# Reading an antibody interface with a PRC-barrel protein

The target was a PRC-barrel domain containing protein from Halobacteria: MPRDFMAEDRGKDVLTADGNMVGTIEDIKGSNAHVKPESSLNQSIRSKLGWTSDSEDVYELNHSEVSQISDDEVHIKRNP

The starting binder was an antibody Fv: VH: EVQLVQSGAEVKKPGASVKVSCKASGYTFTGYAMHWVRQAPGQGLEWIGYINPSRGRGTYRRKFQGRVTMTADTSTSTVYMELSSLRSEDTAVYYCARFGPDPDDDEYSEYWGQGTLVTVSS VL: DVQVTQSPSSLSASVGDRVTITCRSSQSLLDSSGNNALSWYLHKPGKAPQLLIYEASNRASGVPDRFSGSGSGTDFTLTISSLQPEDFATYYCQQSLLILRTFGQGTKVEIK

Computed backbone of the complex, before any changes:
Amino acid sequence: MPRDFMAEDRGKDVLTADGNMVGTIEDIKGSNAHVKPESSLNQSIRSKLGWTSDSEDVYELNHSEVSQISDDEVHIKRNP
Amino acid sequence: EVQLVQSGAEVKKPGASVKVSCKASGYTFTGYAMHWVRQAPGQGLEWIGYINPSRGRGTYRRKFQGRVTMTADTSTSTVYMELSSLRSEDTAVYYCARFGPDPDDDEYSEYWGQGTLVTVSS
Amino acid sequence: DVQVTQSPSSLSASVGDRVTITCRSSQSLLDSSGNNALSWYLHKPGKAPQLLIYEASNRASGVPDRFSGSGSGTDFTLTISSLQPEDFATYYCQQSLLILRTFGQGTKVEIK
Repeated sequence: MPRDFMAEDRGKDVLTADGNMVGTIEDIKGSNAHVKPESSLNQSIRSKLGWTSDSEDVYELNHSEVSQISDDEVHIKRNP
Repeated sequence: EVQLVQSGAEVKKPGASVKVSCKASGYTFTGYAMHWVRQAPGQGLEWIGYINPSRGRGTYRRKFQGRVTMTADTSTSTVYMELSSLRSEDTAVYYCARFGPDPDDDEYSEYWGQGTLVTVSS
Repeated sequence: DVQVTQSPSSLSASVGDRVTITCRSSQSLLDSSGNNALSWYLHKPGKAPQLLIYEASNRASGVPDRFSGSGSGTDFTLTISSLQPEDFATYYCQQSLLILRTFGQGTKVEIK
């Protein structure tokens, strides 16, 4: 349904299905995007997204988790 | 705790516009989108759209695209929903709502404003 | 758009009755984590909608345990095990999987 990730998607906001900000697209690698979590993101939400493991600044977002890519935003299929 | 307080009832004529406010308190205003939902007499609940206050960007149901504009004022923690070209079918109670879990809560929660009656009559 | 359709549109019941309301979605509401993005609301005139059930089966805080939700994918059920006088209201299902939140048309529960 949504198109594949493209390099132009870097810098887009990543939002939940309810429009709540969770992070920003930092890079595109194949069918995945790398997402930098919002610095103020709730730990409960980070846990539900799986963004708590690894000592890293970015996390993978698979295209299959995406509901829509617009000019400024990437919406995921989850409302954590 | 969290509160959403809306502006008072409005009476409008067809063709006019209405601007309803929703003032938020008790949470980080820019951390959550604010949604608008209405209920016309004898009708069900109808989602209108949301605004993300951090970007000032509205997302609207197609039915309302072109007639609704949502804005946010982060200095007062207030969102506004403006609906133009009013018709009698727009007579409804309009609610603002915040969805998503509280920052310190393991359970899902959501909050609704008290509702604003907008009456459109000729 | 995702459509959710409730059944019945209305019903009459007595205090103490078991009430069942169904919701059918035009597409699966399972998200990538295996959770159903389906909520149930109670709505009374003059009051804001009240969340009863989220993720198909989880009761919201403060909701009496006579309210329960079940189902997965496209077919969902709200059950009130023993109807109380305060339960007459209109009930809505709502999907939140996609950007557009979609409410069912509502089920009015009237007490005989």

Binder residues carry H: or L: for the heavy or light chain, and target residues have no prefix. Numbering is sequential along each chain. All structures and outcomes here were computed, so they are plausible predictions that no measurement has checked.

The site centred on the target loop from T16 to M21. Around it lay the strand residues D13, E73 and H75, a patch around N42 and I45, and the tail of R78, N79 and P80. Initially, the heavy chain covered most of this surface, while the light chain reached the tail.

## 1. H:Y50K and L:S96P

H:Y50, in CDR-H2, rested against D18 and G19 and hydrogen-bonded to H75. The backbone of L:S96, in CDR-L3, bonded to N79. The design scored far below the start and could not be placed reliably. Losing the aromatic ring or constraining CDR-L3 with proline could each have been responsible.

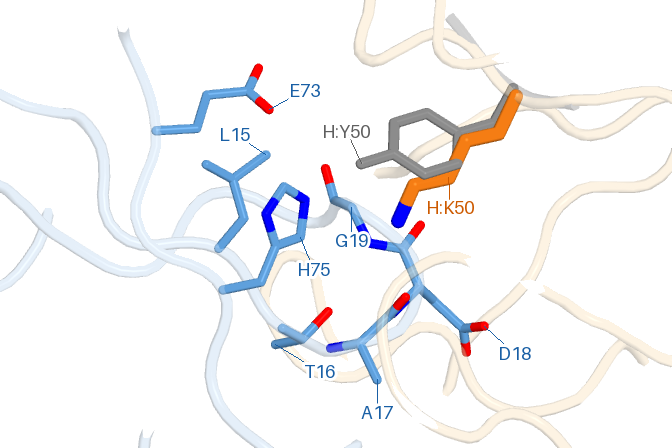
H:Y50K overlaid on the earlier pose near D18, G19 and H75, with the old side chain gray, the new one orange and target residues blue. The close-ups each come from a single predicted structure, whose polar contacts are dashed; the discussion ignores those that don't recur across predictions.

## 2. H:Y50E and H:D102Q

The same tyrosine changed alongside H:D102, whose backbone in CDR-H3 bonded to N42. Predicted binding was much weaker than at the start, with no dependable pose. Glutamate may have been repelled by D18 and E73, although its effect was not isolated.

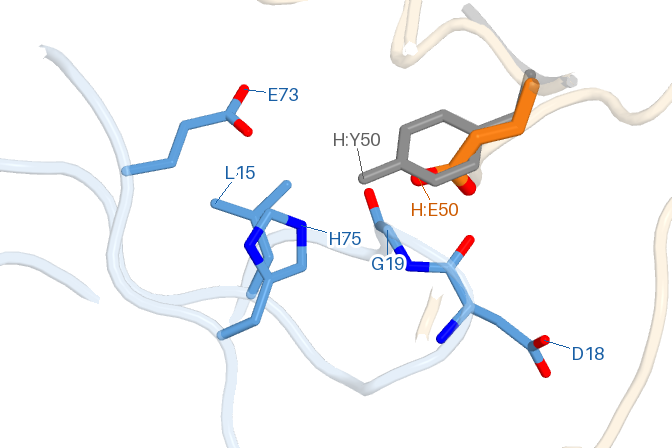
H:Y50E overlaid on the earlier pose near D18, E73 and H75.

## 3. H:A33V, H:F99I and L:S33K

H:A33 in CDR-H1 touched G19, H:F99 in CDR-H3 touched D18, and both backbones bonded to N20. L:S33 in CDR-L1 hydrogen-bonded to R78. The combination came out ahead of the start in the prediction and became the best design so far.

The pose shifted. H:V33 met G19 through packing and a backbone hydrogen bond, H:I99 only grazed D18, and L:K33 bonded to the backbone of N79 and P80. H:G31 also paired with the M21 backbone. Better backbone pairing may have helped, but no single mutation could be credited.

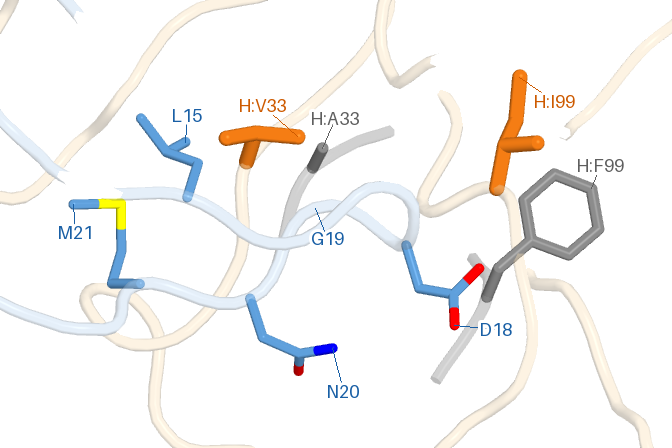
H:A33V and H:F99I beside D18, G19, N20 and M21.

## 4. H:Y32F

H:Y32 in CDR-H1 had settled against N20. Removing its hydroxyl was predicted to strengthen binding, and the mutation was kept. Phenylalanine made the same contact, so the contacts did not explain the gain.

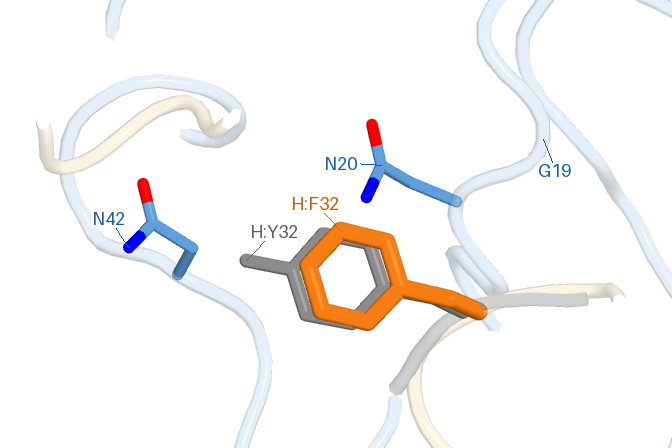
H:Y32F beside G19, N20 and N42.

## 5. L:D31E

L:D31 in CDR-L1 lay against the tail, forming a salt bridge with R78 and a hydrogen bond with N79. The design scored below the best design so far. Glutamate kept the salt bridge but lost N79, suggesting that an extra methylene spoiled the fit despite the conserved charge.

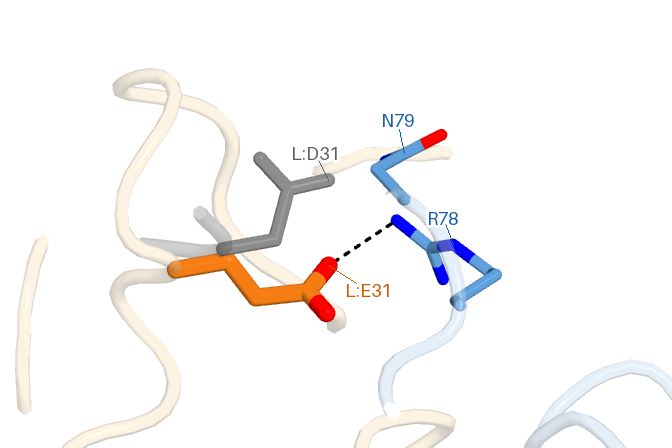
L:D31E beside R78 and N79.

## 6. H:N52D and L:D31A

H:N52 in CDR-H2 hydrogen-bonded to D13, while L:D31 held R78 and N79. This pair came out far behind design 4 in the prediction, and its placement was uncertain. Aspartate may have repelled D13, and alanine had no carboxylate to offer the tail.

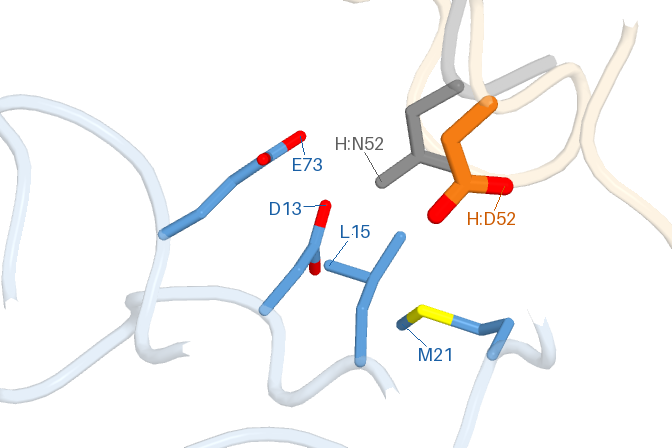
H:N52D overlaid on the earlier pose near D13 and E73.

## 7. H:I99H and L:S32Q

H:I99 brushed D18, and L:S32 in CDR-L1 shared a backbone hydrogen bond with R78. The design was predicted to bind much more weakly than design 4. No trustworthy pose emerged, leaving the cause unresolved.

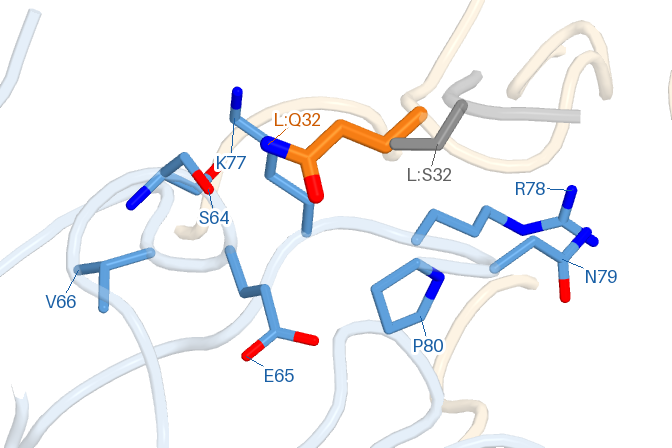
L:S32Q overlaid on the earlier pose near R78, N79 and P80.

## 8. L:D31Y

The aspartate holding R78 and N79 became tyrosine. The result scored far below design 4. The ring leaned on R78, but the salt bridge and the N79 bond vanished. Together with design 5, this suggested that the position needed both negative charge and a short reach.

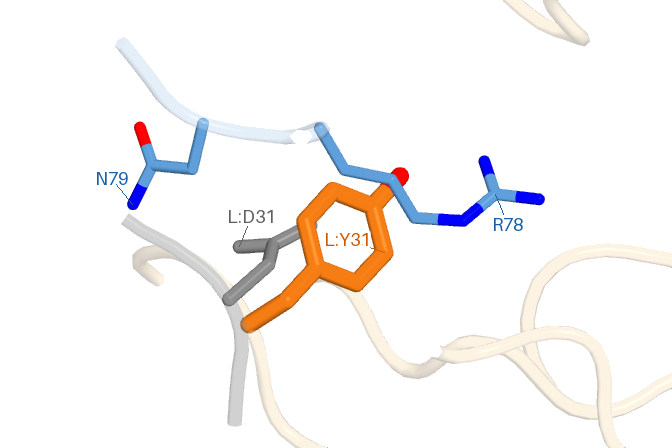
L:D31Y beside R78 and N79.

## 9. H:Y50R, H:P101H and L:S32F

H:Y50 now hydrogen-bonded to E73 and H75, H:P101 in CDR-H3 touched D18, and L:S32 paired with the R78 backbone. These mutations were predicted to weaken binding greatly relative to design 4, and gave no reliable pose. Every charged replacement of H:Y50 had fared poorly, though always alongside other mutations.

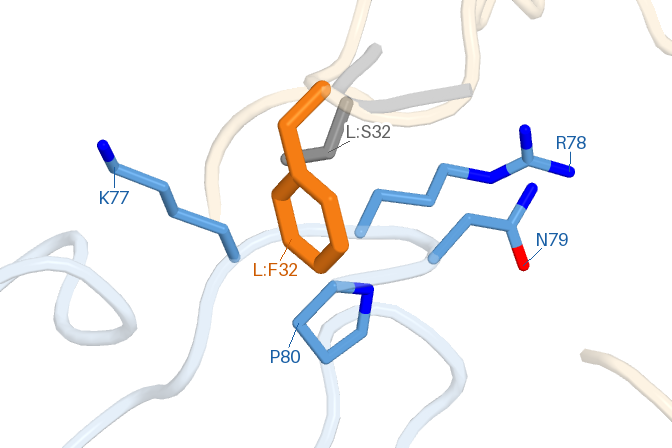
L:S32F overlaid on the earlier pose near K77, R78 and N79.

## 10. H:T30Q and L:L100Y

Both positions were peripheral: H:T30 in CDR-H1 grazed M21, and L:L100 in CDR-L3 grazed Q68. The design scored below design 4. Neither larger side chain engaged further. Elsewhere, CDR-H2 gained contacts with D13 and E73 while H:P103 lost its packing against N42, a mixed picture with no clear explanation.

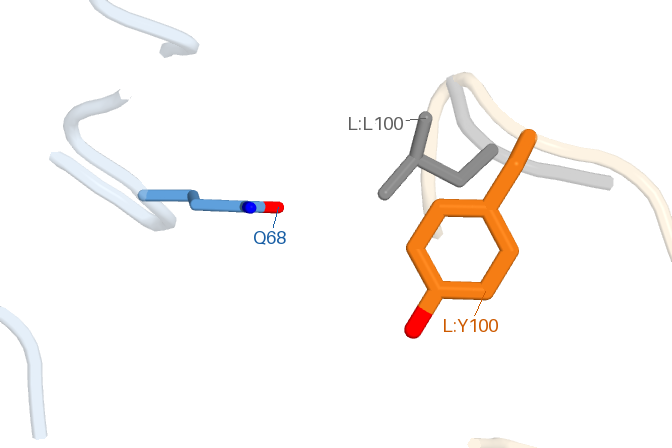
L:L100Y beside Q68.

## 11. H:S54R and H:P101I

H:S54 in CDR-H2 scarcely reached M21, and H:P101 rested on D18. The design was predicted to bind more tightly than design 4 and became the best design so far.

H:R54 formed salt bridges with D13 and E38, hydrogen-bonded to T24 and lay against M21. H:I101 packed against N42 and I45, and its backbone bonded to N20. Arginine's length and charge probably suited the acidic patch, while replacing proline freed a backbone amide. Either mutation, or both, could have supplied the gain.

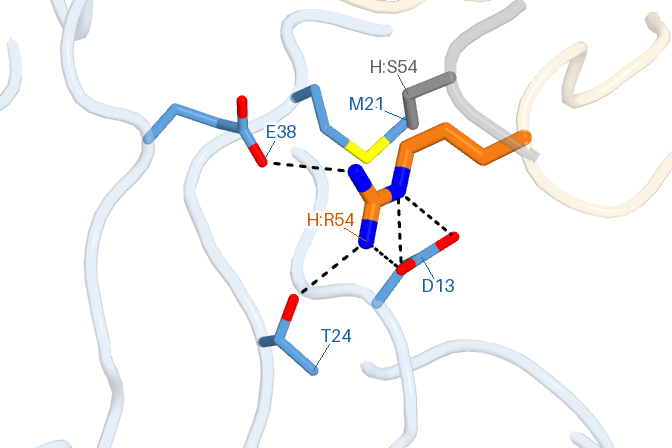
H:S54R among D13, M21, T24 and E38.

## 12. H:T30I and L:E55S

H:T30 lightly touched M21, and L:E55 in CDR-L2 skimmed R78 and N79. The pair scored far below design 11. H:I30 stayed marginal, L:S55 had no lasting contact, and hydrogen bonds from H:D106 to N42 and the S44 backbone disappeared, as did that from L:D31 to N79. Removing negative charge near R78 may have contributed.

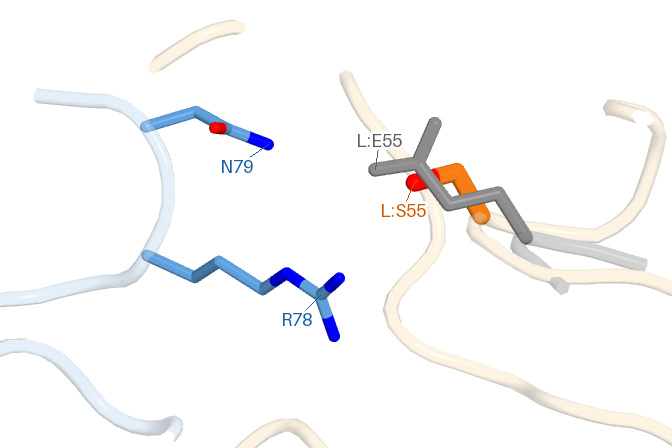
L:E55S near R78 and N79.

## 13. L:I99V

L:I99 in CDR-L3 sat against A17 and D18. Trimming it by one carbon was predicted to weaken binding sharply compared with design 11. Valine touched H75 instead, suggesting that isoleucine's shape mattered for meeting the central loop.

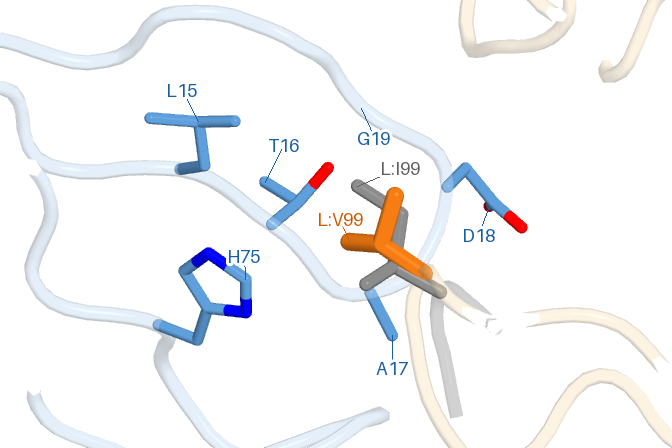
L:I99V near A17, D18 and H75.

## 14. H:R54D

This mutation reversed the charge of the arginine bridging D13 and E38. It came out far behind design 11 in the prediction. Aspartate made no stable target contact, probably being too short and repelled by both acids. This single change supported a role for H:R54, without showing how much of the earlier gain it had provided.

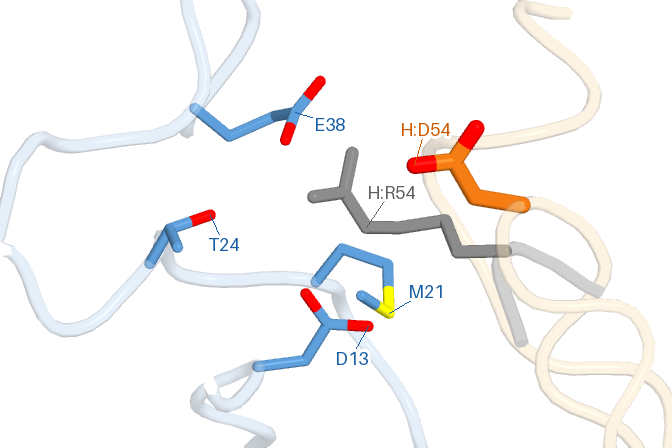
H:R54D near D13, M21, T24 and E38.

## 15. H:F32L, H:V33I and L:I99F

H:F32 touched N20, H:V33 touched L15 and G19, and L:I99 touched A17 and D18. The design scored far below design 11. H:L32 lay against G19 and N20, H:I33 kept G19 but lost L15, and L:F99 moved to H75. That move echoed design 13 and may have hurt, although the heavy-chain mutations could also have contributed.

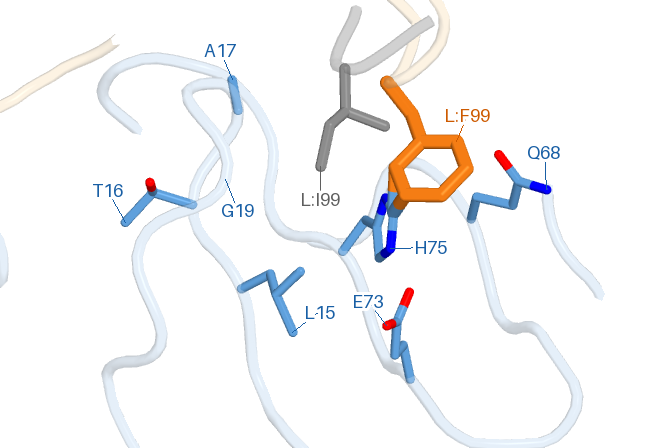
L:I99F near A17, Q68 and H75.

## 16. L:E55H

The glutamate at the edge of R78 and N79 changed alone. The design was predicted to bind more weakly than design 11. Histidine found no steady partner, and H:I101 and H:D102 lost contacts with N42. As in design 12, the glutamate may have been supplying longer-range attraction to R78.

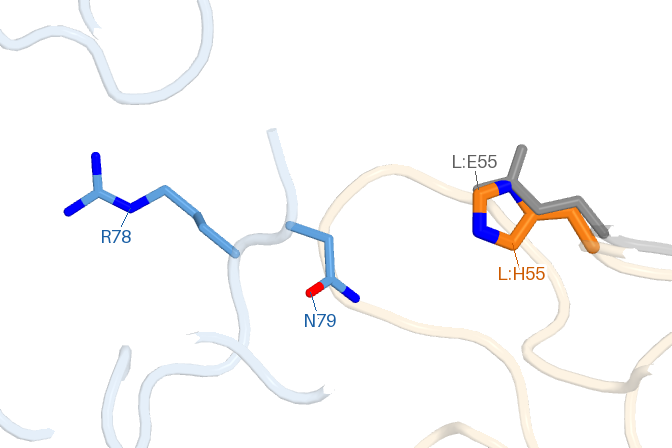
L:E55H near R78 and N79.

## What the target wants from a binder

Design 11 was the best overall and scored far above the start, with a confidently modelled interface. It carried H:Y32F, H:A33V, H:S54R, H:F99I, H:P101I and L:S33K.

Its sequence was: VH: EVQLVQSGAEVKKPGASVKVSCKASGYTFTGFVMHWVRQAPGQGLEWIGYINPRRGRGTYRRKFQGRVTMTADTSTSTVYMELSSLRSEDTAVYYCARIGIDPDDDEYSEYWGQGTLVTVSS VL: DVQVTQSPSSLSASVGDRVTITCRSSQSLLDSKGNNALSWYLHKPGKAPQLLIYEASNRASGVPDRFSGSGSGTDFTLTISSLQPEDFATYYCQQSLLILRTFGQGTKVEIK

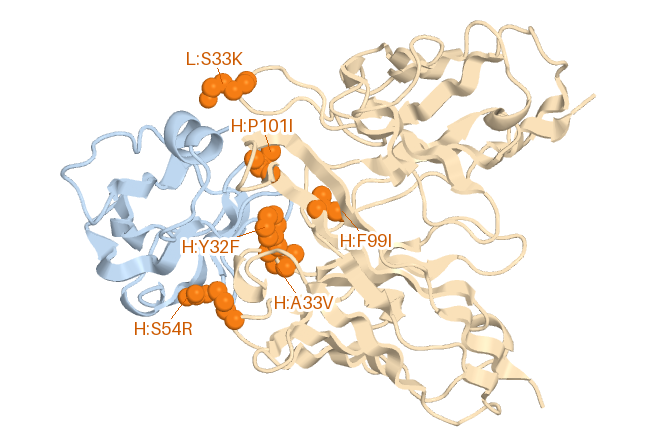
The final complex, with the target pale blue, the binder pale orange and side chains that differ from the start as orange spheres.

Around the central loop, the predictions favored closely fitted nonpolar side chains at H:F32, H:V33 and especially L:I99, together with backbone hydrogen bonds to G19 and M21. Beside that loop, H:I101 packed against N42 and I45, while H:D102 and H:D106 added hydrogen bonds around N42.

The charged patches favored complementary partners: a long, positive H:R54 for D13 and E38, and a short, negative L:D31 for R78 and N79, with L:E55 nearby. Neutral hydrogen-bonding side chains at H:Y50 and H:N52 served the strands, although these positions were only varied in combination.

The predictions argued against acids facing D13, charged replacements for H:Y50 and removal of the acids near R78. They also disfavored seemingly conservative size changes at L:D31 and L:I99, where a single carbon was enough to weaken modelled binding.